# Mutating a minibinder against a DUF3883 protein

The target is a DUF3883 domain-containing protein from an unclassified Mesorhizobium, or possibly one domain of it.

Target sequence: MDRDQKVGARGEEIVYRAELERVRLLGHGEPEKHVIWVSRTHPGADHDIRSIDKEGKPLWLEVKSTMGVDGRFEWPQREFEKALRERDQYILWRVYEAHTTHPIAKPFANPAGLLERCMLRVD

Starting minibinder, 66 residues: MRVEAPYEDEPPPTKEERLESLEKFKKYLEKKGYGEEGEKIYKEAKKIVEEDDDDYAAYANSFKYR

Predicted structure:
């Protein structure tokens, strides 16, 4: 597995574990039934993790990881179009310093809307 | 599409930076052939950027997750 794939998988694992805890605290019971690490088994999917919000509605999580603190990432058209369709139910997770003992994970809800407001910027 | 997201403690983008991003976004939408839907997306985004002084509220909410 090349180093970029390892960094990506570690970022996805970080988010997956955090998401399990979030869903557990929501009180839904059996969080592993609601939080599905889709990209592990289906690498061509248009999202990495499926989860639920506090009302039980579906969430689609996309994880973009980096070894450092570089804010730039590639957002493939297929994923961008999913974000356009799902809006508030689509969460972009940036994982910085993914190869360290202190990674930083930051969520961006409705990243298509953030792009339209230019809070996420086209590079 | 190459995109930049803020790292912790960065100031929010200036209006000039947002407008520059918007023009690149327009070019992306045109290149990918979104047609009239792409034009509508761009026009609404331009209106938001030019008229909305609540940029900090949108920026702050980008870190909220419910």
């Amino acid at each position: 597995m090349d180093r970029d794939q390892k960094v990506g998988a570690r970022g996805e694992e970080i988010v997956y574990r955090a998401e399990l805890e979030r869903v557990r605290l929501l009180g839904h019971g059996e969080p592993e039934k609601h939080v599905i690490w889709v990209s592990r088994t289906h690498p061509g999917a248009d999202h990495d993790i499926r989860s639920i919000d506090k009302e039980g509605k579906p969430l689609w999580l996309e994880v973009k990881s980096t070894m450092g603190v570089d804010g730039r990432f590639e957002w493939p058209q297929r994923e961008f179009e999913k974000a356009l369709r799902e809006r508030d139910q689509y969460i972009l997770w940036r994982v910085y310093e993914a190869h360290t003992t202190h990674p930083i994970a930051k969520p961006f809800a409705n990243p298509a809307g953030l792009l339209e407001r230019c809070m996420l910027r086209v590079d | 599409m190459r995109v930049e997201a803020p790292y912790e403690d960065e100031p929010p983008p200036t209006k000039e930076e947002r407008l520059e991003s918007l023009e690149k976004f327009k070019k992306y939408l045109e290149k990918k052939g979104y047609g009239e839907e792409g034009e509508k997306i761009y026009k609404e985004a331009k209106k938001i950027v030019e008229e909305d002084d609540d940029d900090y509220a949108a920026y702050a909410n980008s870190f909220k997750y419910r």

The binder's N-terminal strand pairs with the target's backbone at Gly71 to Trp75 and Arg121 to Asp123. Its three helices surround target Leu114 to Met119, with the first also reaching target Phe80. Near the C-terminus, binder Tyr65 lies among target Glu19, Arg22, Leu59, Ile91, Trp93 and Pro107.

All structures here are predicted, and every outcome is computed from them rather than measured. Each design adds mutations to the incumbent, the best binder so far, and is compared with it.

## Design 1: Glu4Tyr + Glu44Lys + Asp55Ser

This combination is computed to be favorable and becomes the incumbent. On the strand, Tyr4 gives up a salt bridge to target Arg121 but keeps the backbone pairing, packs against target Gly71 and Arg121, and removes a negative charge near target Asp123. In helix 2, Glu44 had no steady partner, whereas Lys44 forms a salt bridge with target Glu116, despite the nearby positive charge of target Arg87. Ser55 loses a faint contact with target Met119. Better charge matching is a plausible explanation, though no mutation can be credited alone.

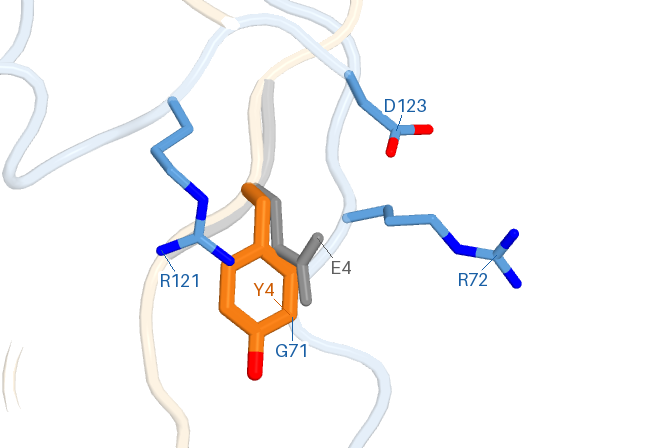
Glu4Tyr with target Gly71, Arg72, Arg121 and Asp123; in close-ups the old side chain is gray, the new one orange and the target's residues blue. Dashes in these pictures mark polar contacts in a single prediction; some don't hold up in repeat predictions, and the text doesn't count them.

## Design 2: Phe25Trp + Tyr34Leu + Ile48Val

These mutations are computed to be unfavorable, so the incumbent stays. In helix 1, Trp25 keeps the phenylalanine's contacts with target Phe80, Leu115 and Val122 and adds Glu116. However, Leu34 cannot make the tyrosine's hydrogen bonds to target Gln77 and Glu81, and the shorter Val48 no longer reaches target Arg117. Binder Arg18 also loses its hydrogen bond to the backbone of that arginine. The losses may outweigh the larger ring's extra packing.

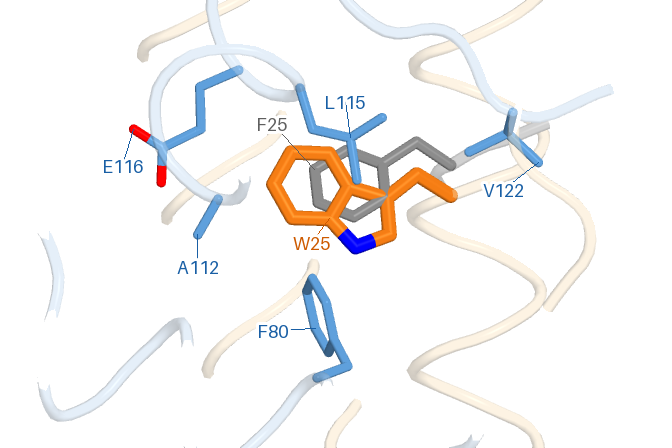
Phe25Trp with target Phe80, Leu115, Glu116 and Val122.

## Design 3: Lys24Arg + Phe25Leu

The pair is computed to be neutral and is not kept. Arg24 packs against target Val122 and Asp123 as lysine did, adding a hydrogen bond to the Val122 backbone. Leu25 retains target Val122 but loses Phe80 and Leu115. Either the effects cancel or neither matters much.

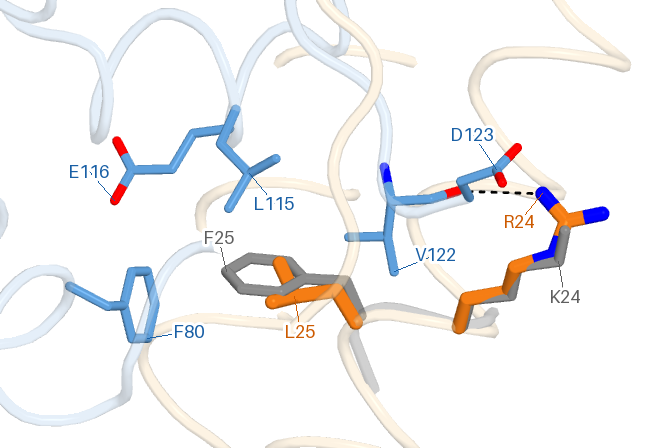
Lys24Arg and Phe25Leu with target Phe80, Leu115, Val122 and Asp123.

## Design 4: Arg2Leu + Arg18Phe

The result is computed to be strongly unfavorable, and both mutations are dropped. Leu2 preserves the strand pairing with target Asp123 and removes a positive charge beside target Arg72. In helix 1, Phe18 packs against target Arg117 and Cys118, but its ring cannot replace the arginine's hydrogen bond to the Arg117 backbone. That bond is one suspect, although binder Pro6 and Pro13 also lose contacts.

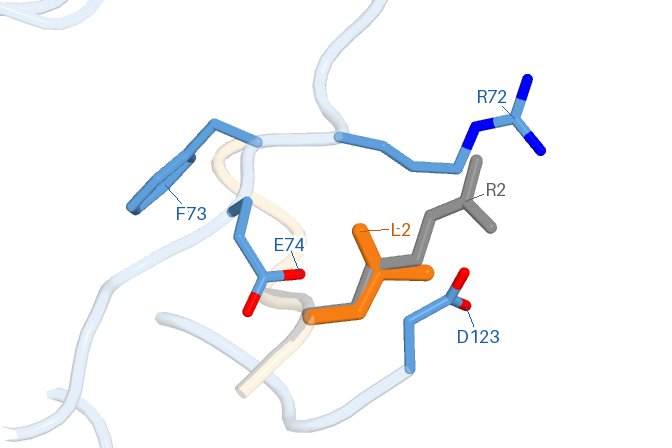
Arg2Leu with target Arg72, Phe73, Glu74 and Asp123.

## Design 5: Ser21Ala + Phe63Asp

Together these are computed to be neutral, leaving the incumbent in place. Ala21 still touches target Cys118 and Arg121 but lacks the hydroxyl that bonded to the target's Val122 backbone. In helix 3, Asp63 exchanges aromatic packing on target Phe108 for a backbone hydrogen bond to target Lys54. Neither lost interaction appears essential here.

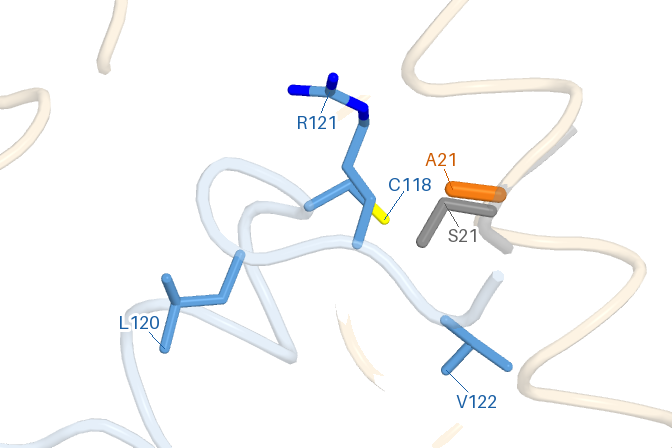
Ser21Ala with target Cys118, Leu120, Arg121 and Val122.

## Design 6: Asp52Glu + Arg66Asn

This design is computed to be neutral and is set aside. Loop residue Asp52 had no steady contact, and the longer glutamate only grazes target Arg117. At the C-terminus, Asn66 replaces packing and like-charge proximity to target Arg22 with a backbone hydrogen bond to it. Removing a possible repulsion brings no evident gain.

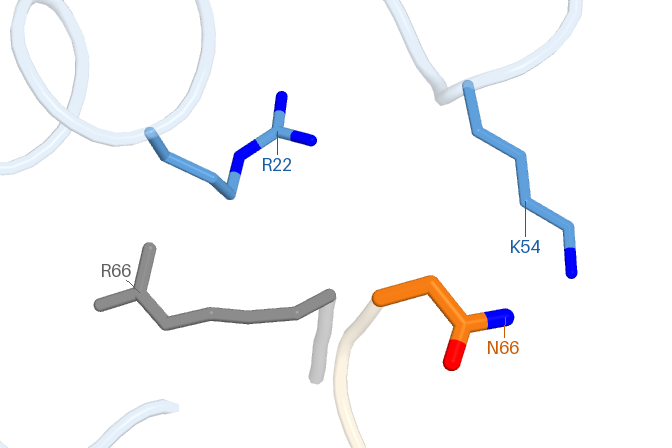
Arg66Asn with target Arg22 and Lys54.

## Design 7: Tyr7Phe + Leu29Gly

These two are computed to be unfavorable and are discarded. In the loop after the strand, Phe7 keeps the packing on target Val69, Tyr96 and Ile104, losing the hydroxyl's bond to Glu97 while gaining a backbone bond to Lys106. Gly29 gives up leucine's contact with target Phe80, and glycine may also loosen helix 1. Arg18, in that helix, loses its bond to target Arg117.

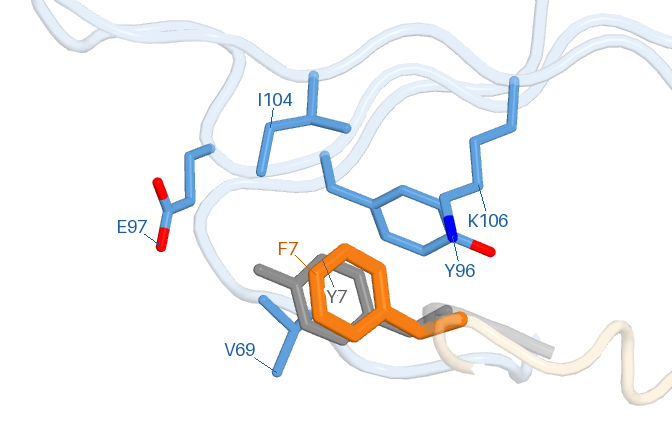
Tyr7Phe with target Val69, Tyr96, Glu97, Ile104 and Lys106.

## Design 8: Tyr7Val + Lys32Glu

The computed effect is neutral, so the incumbent holds. Val7 still packs against target Val69 and Tyr96 but no longer reaches Ile104 or Glu97. At the end of helix 1, Glu32 only brushes target Gln77, against which lysine packed. Neither the ring at 7 nor the positive charge at 32 seems necessary.

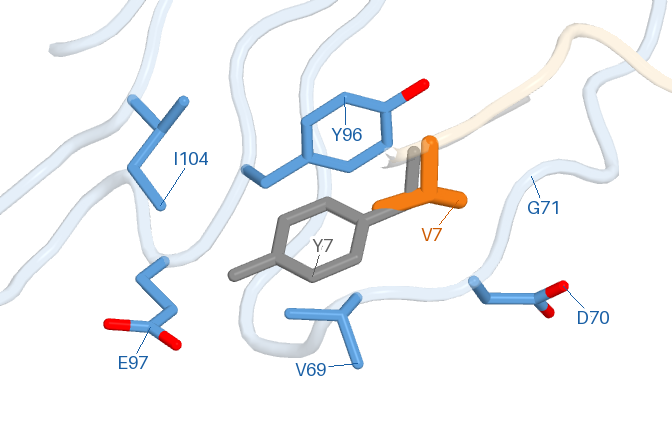
Tyr7Val with target Val69, Tyr96, Glu97 and Ile104.

## Design 9: Pro6Val + Pro13Leu

Replacing both loop prolines is computed to be strongly unfavorable, and neither mutation is kept. Pro6 packed against target Phe108 and made a backbone hydrogen bond to target Tyr96, whereas Val6 makes only glancing contact with them. Leu13 keeps target Arg121 but loses Met119. Proline restricts backbone motion, so the pair may help shape the link between strand and helix.

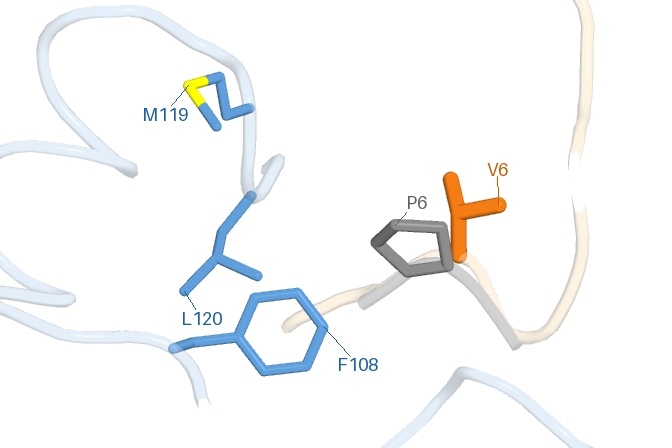
Pro6Val with target Phe108, Met119 and Leu120.

## Design 10: Lys32Tyr + Ile41Val

These substitutions are computed to be neutral and go no further. Tyr32 keeps the packing on target Gln77 and adds a backbone hydrogen bond to it. In helix 2, Val41 retains target Leu84 and also touches Glu116. Losses elsewhere, including Arg18's bond to target Arg117, may offset these gains.

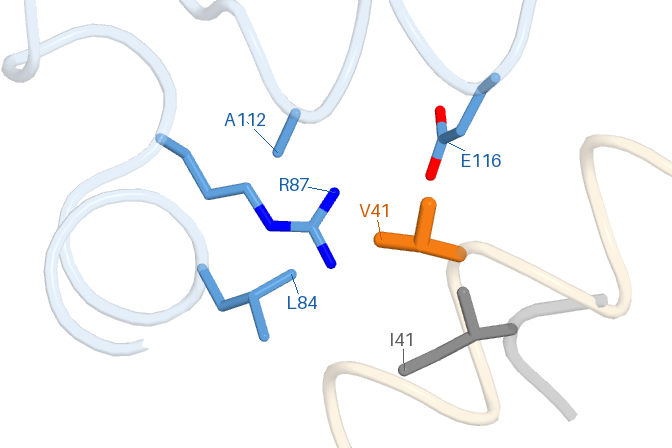
Ile41Val with target Leu84, Arg87, Ala112 and Glu116.

## Design 11: Ser21Thr + Phe25Leu

This pair is computed to be favorable and becomes the incumbent. Thr21 preserves serine's hydrogen bond to the target's Val122 backbone and, with its extra methyl group, now packs against that residue too. Leu25 keeps target Leu115 while losing Phe80 and Val122. Since Phe25Leu was part of a neutral design earlier, threonine is the likelier contributor, though the two may work together.

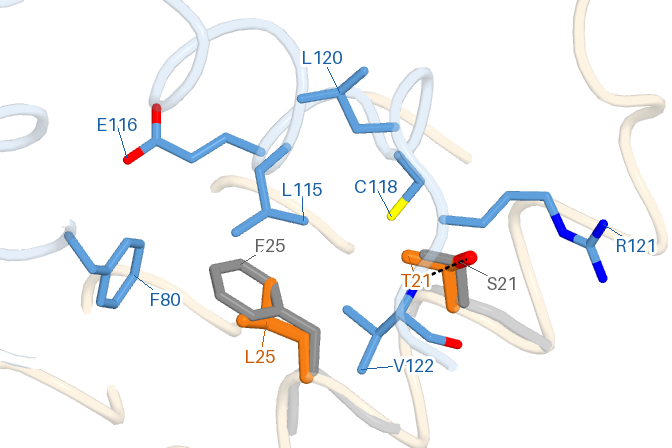
Ser21Thr and Phe25Leu with target Phe80, Leu115, Cys118, Arg121 and Val122.

## Design 12: Tyr34Phe + Ile48Leu

The outcome is computed to be neutral, and the incumbent is unchanged. Phe34 loses the hydrogen bonds to target Gln77 and Glu81, yet its ring still packs against both and against Phe80. Leu48 keeps target Arg117 and adds Glu116. Compared with design 2, this suggests that packing at these positions matters more than the tyrosine hydroxyl.

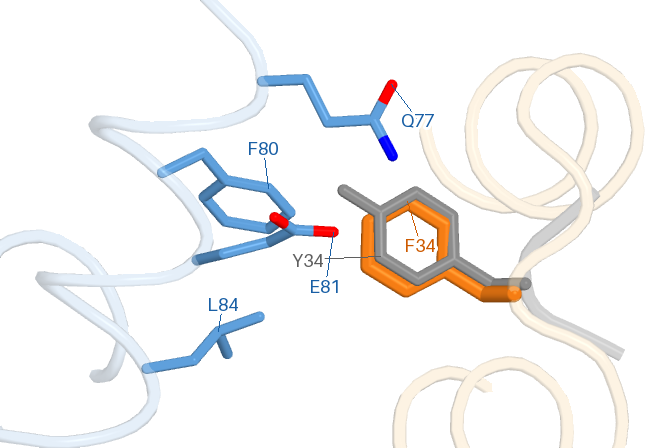
Tyr34Phe with target Gln77, Phe80, Glu81 and Leu84.

## Design 13: Thr21Glu + Ala45His

This combination is computed to be strongly unfavorable and is dropped. Glu21 retains a hydrogen bond to the target's Val122 backbone but loses the packing there. In helix 2, His45 adds a hydrogen bond to target Glu116, which alanine simply touched. The local contacts do not explain so large a decline. Larger side chains may crowd these sites, and binder Pro6 loses its contacts with target Tyr96 and Phe108.

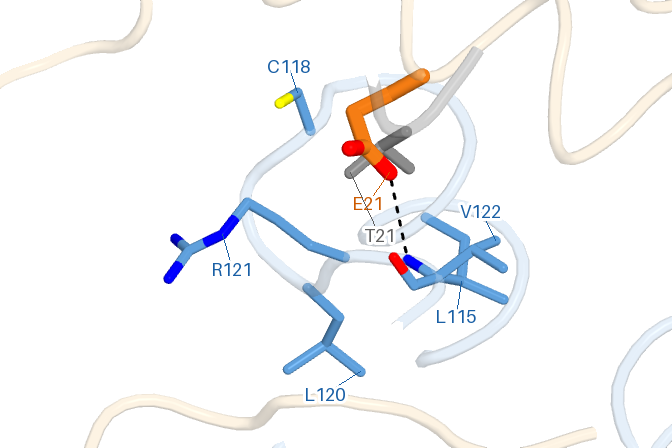
Thr21Glu with target Leu115, Cys118, Arg121 and Val122.

## Design 14: Tyr7Arg + Arg66Ile

The two mutations are computed to be neutral and are not adopted. Arg7 packs against target Val69 and Tyr96 and bonds to the Val69 backbone, giving up Glu97 and Ile104. Ile66 touches target Arg22 in place of a backbone hydrogen bond. Both positions appear tolerant. Pro6 loses its contacts here too, so that loss alone need not be costly.

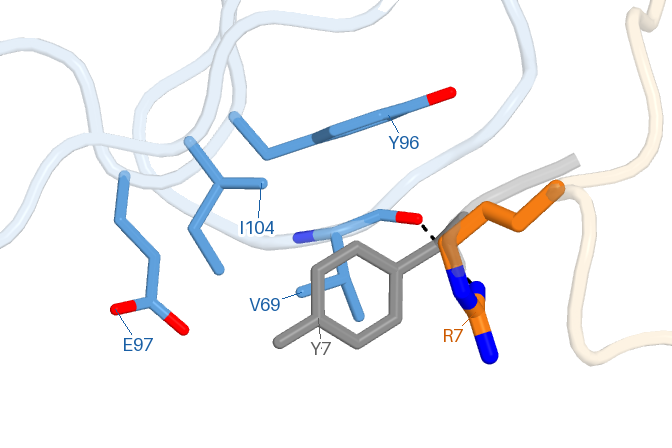
Tyr7Arg with target Val69, Tyr96, Glu97 and Ile104.

## Design 15: Tyr7Phe + Arg18Ile

Here the change is computed to be strongly unfavorable, and the incumbent remains. Phe7 again trades the bond to target Glu97 for a backbone bond to Lys106. Ile18 retains only target Cys118, losing Met119 and the hydrogen bond to the Arg117 backbone, and the binder shifts on the target. Both designs that replace Arg18 fare very poorly, which points to the arginine, although Phe7 has also appeared only in unfavorable designs.

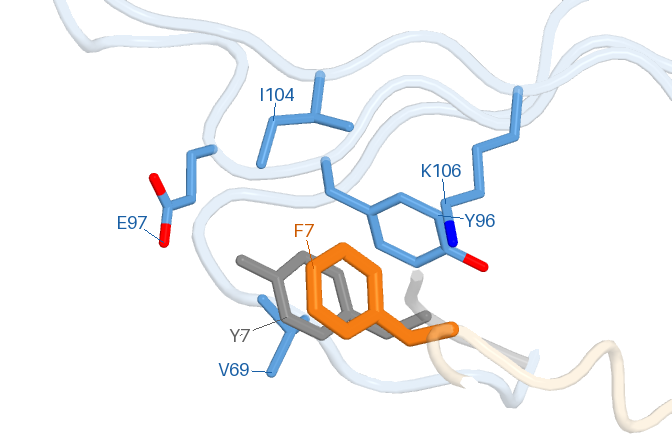
Tyr7Phe with target Val69, Tyr96, Glu97, Ile104 and Lys106.

## Design 16: Glu17Asp + Lys32Gly + Tyr34Phe

This trio is computed to be strongly unfavorable and is discarded. In helix 1, Asp17 turns a faint contact with target Arg121 into a salt bridge. Gly32, however, leaves target Gln77, and Phe34 now touches only target Phe80, losing Gln77 and Glu81. Since Phe34 and other residues at 32 were tolerated earlier, glycine may be unsettling the helix end and adjoining loop.

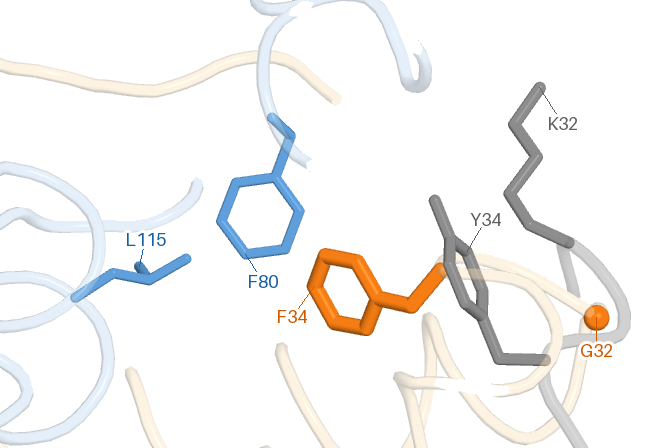
Lys32Gly and Tyr34Phe with target Phe80 and Leu115, the old binder laid onto the new pose.

## Design 17: Tyr7Val + Tyr59Phe

These mutations are computed to be favorable, giving a new incumbent. Val7 again keeps only target Val69 and Tyr96. In helix 3, Phe59 stays against target Met119 but loses Leu114. Farther along, binder Tyr65 gains a hydrogen bond to target Trp93, and Arg66 pairs its backbone with target Lys54. The mutated residues gain no contacts themselves, so the benefit may be indirect, perhaps through a better-seated C-terminus.

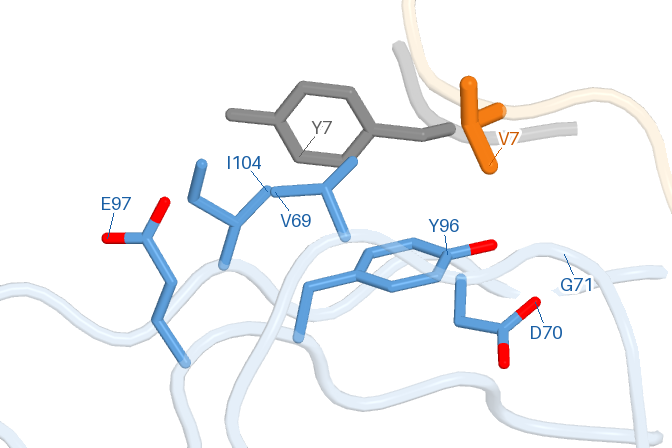
Tyr7Val with target Val69, Tyr96, Glu97 and Ile104.

## Design 18: Ser55Leu + Phe63Leu

The pair is computed to be unfavorable and is not kept. In the incumbent, Ser55 in helix 3 hydrogen-bonds to target Arg117 and packs against it and Met119. Leu55 has no hydroxyl and keeps only Met119. Leu63 retains target Phe108 but loses Lys106. Since aspartate was tolerated at 63 earlier, the lost serine bond is a reasonable suspect.

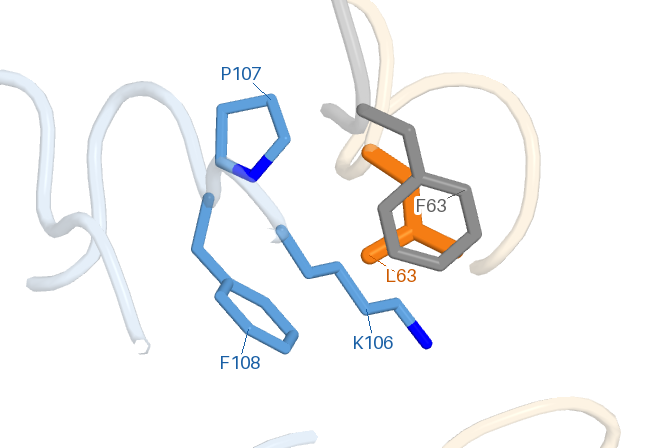
Phe63Leu with target Lys106, Pro107 and Phe108.

## Design 19: Tyr4His + Asp53Glu + Phe63Leu

This set is computed to be unfavorable, so the incumbent stands. His4 keeps the tyrosine's contacts and adds a hydrogen bond to target Arg121, while Leu63 touches both target Lys106 and Phe108. In the loop before helix 3, Glu53 loses aspartate's salt bridge to target Arg117. The bonds from Tyr65 to target Trp93 and from Arg66 to target Lys54 also disappear. The lost salt bridge may matter, but Leu63 is common to both of these unfavorable designs and cannot be cleared.

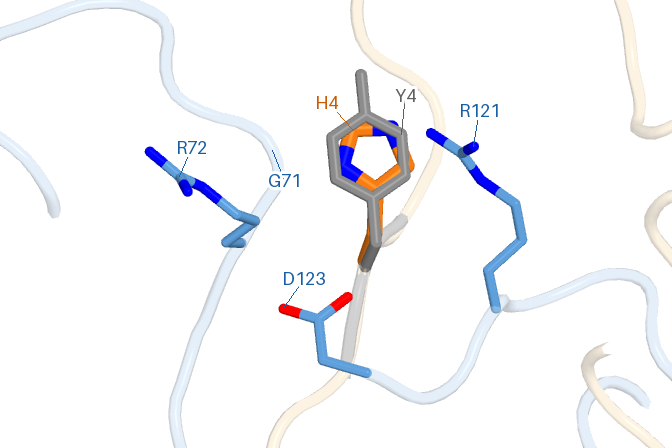
Tyr4His with target Gly71, Arg72, Arg121 and Asp123.

## The final design

Design 17 is the best overall, carrying Glu4Tyr + Tyr7Val + Ser21Thr + Phe25Leu + Glu44Lys + Asp55Ser + Tyr59Phe. It is computed to be far more favorable than the start, with a confidently predicted interface.

Final sequence: MRVYAPVEDEPPPTKEERLETLEKLKKYLEKKGYGEEGEKIYKKAKKIVEEDDDSYAAFANSFKYR

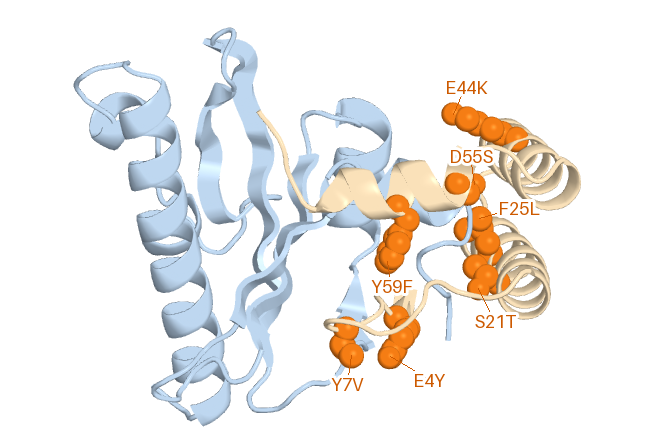
The final complex, with the target pale blue, the binder pale orange and side chains that differ from the start as orange spheres.

## What this target wants from a binder

The predictions favor an N-terminal strand paired with the target's backbone, with Met1 and Val3 on hydrophobic surface and tyrosine at 4 against target Arg121. They also favor a polar grip around target Glu116 and Arg117, supplied by Arg18, Lys44, Asp53 and Ser55. In helix 1, a small residue suits position 21, preferably threonine, and leucine is enough at 25. An aromatic ring suits 34, beside target Phe80, and phenylalanine suits 59, against target Met119. Tyr65 fills a site around target Trp93, though it is never varied. Positions 7 and 66 accept quite different side chains.

The predictions disfavor hydrophobic replacements for Arg18, removing both loop prolines, glycine at 29 or 32, larger residues at 21 and 45 together, and leucine at 63. Because every design combines mutations, these preferences are inferences, and actual binding remains untested.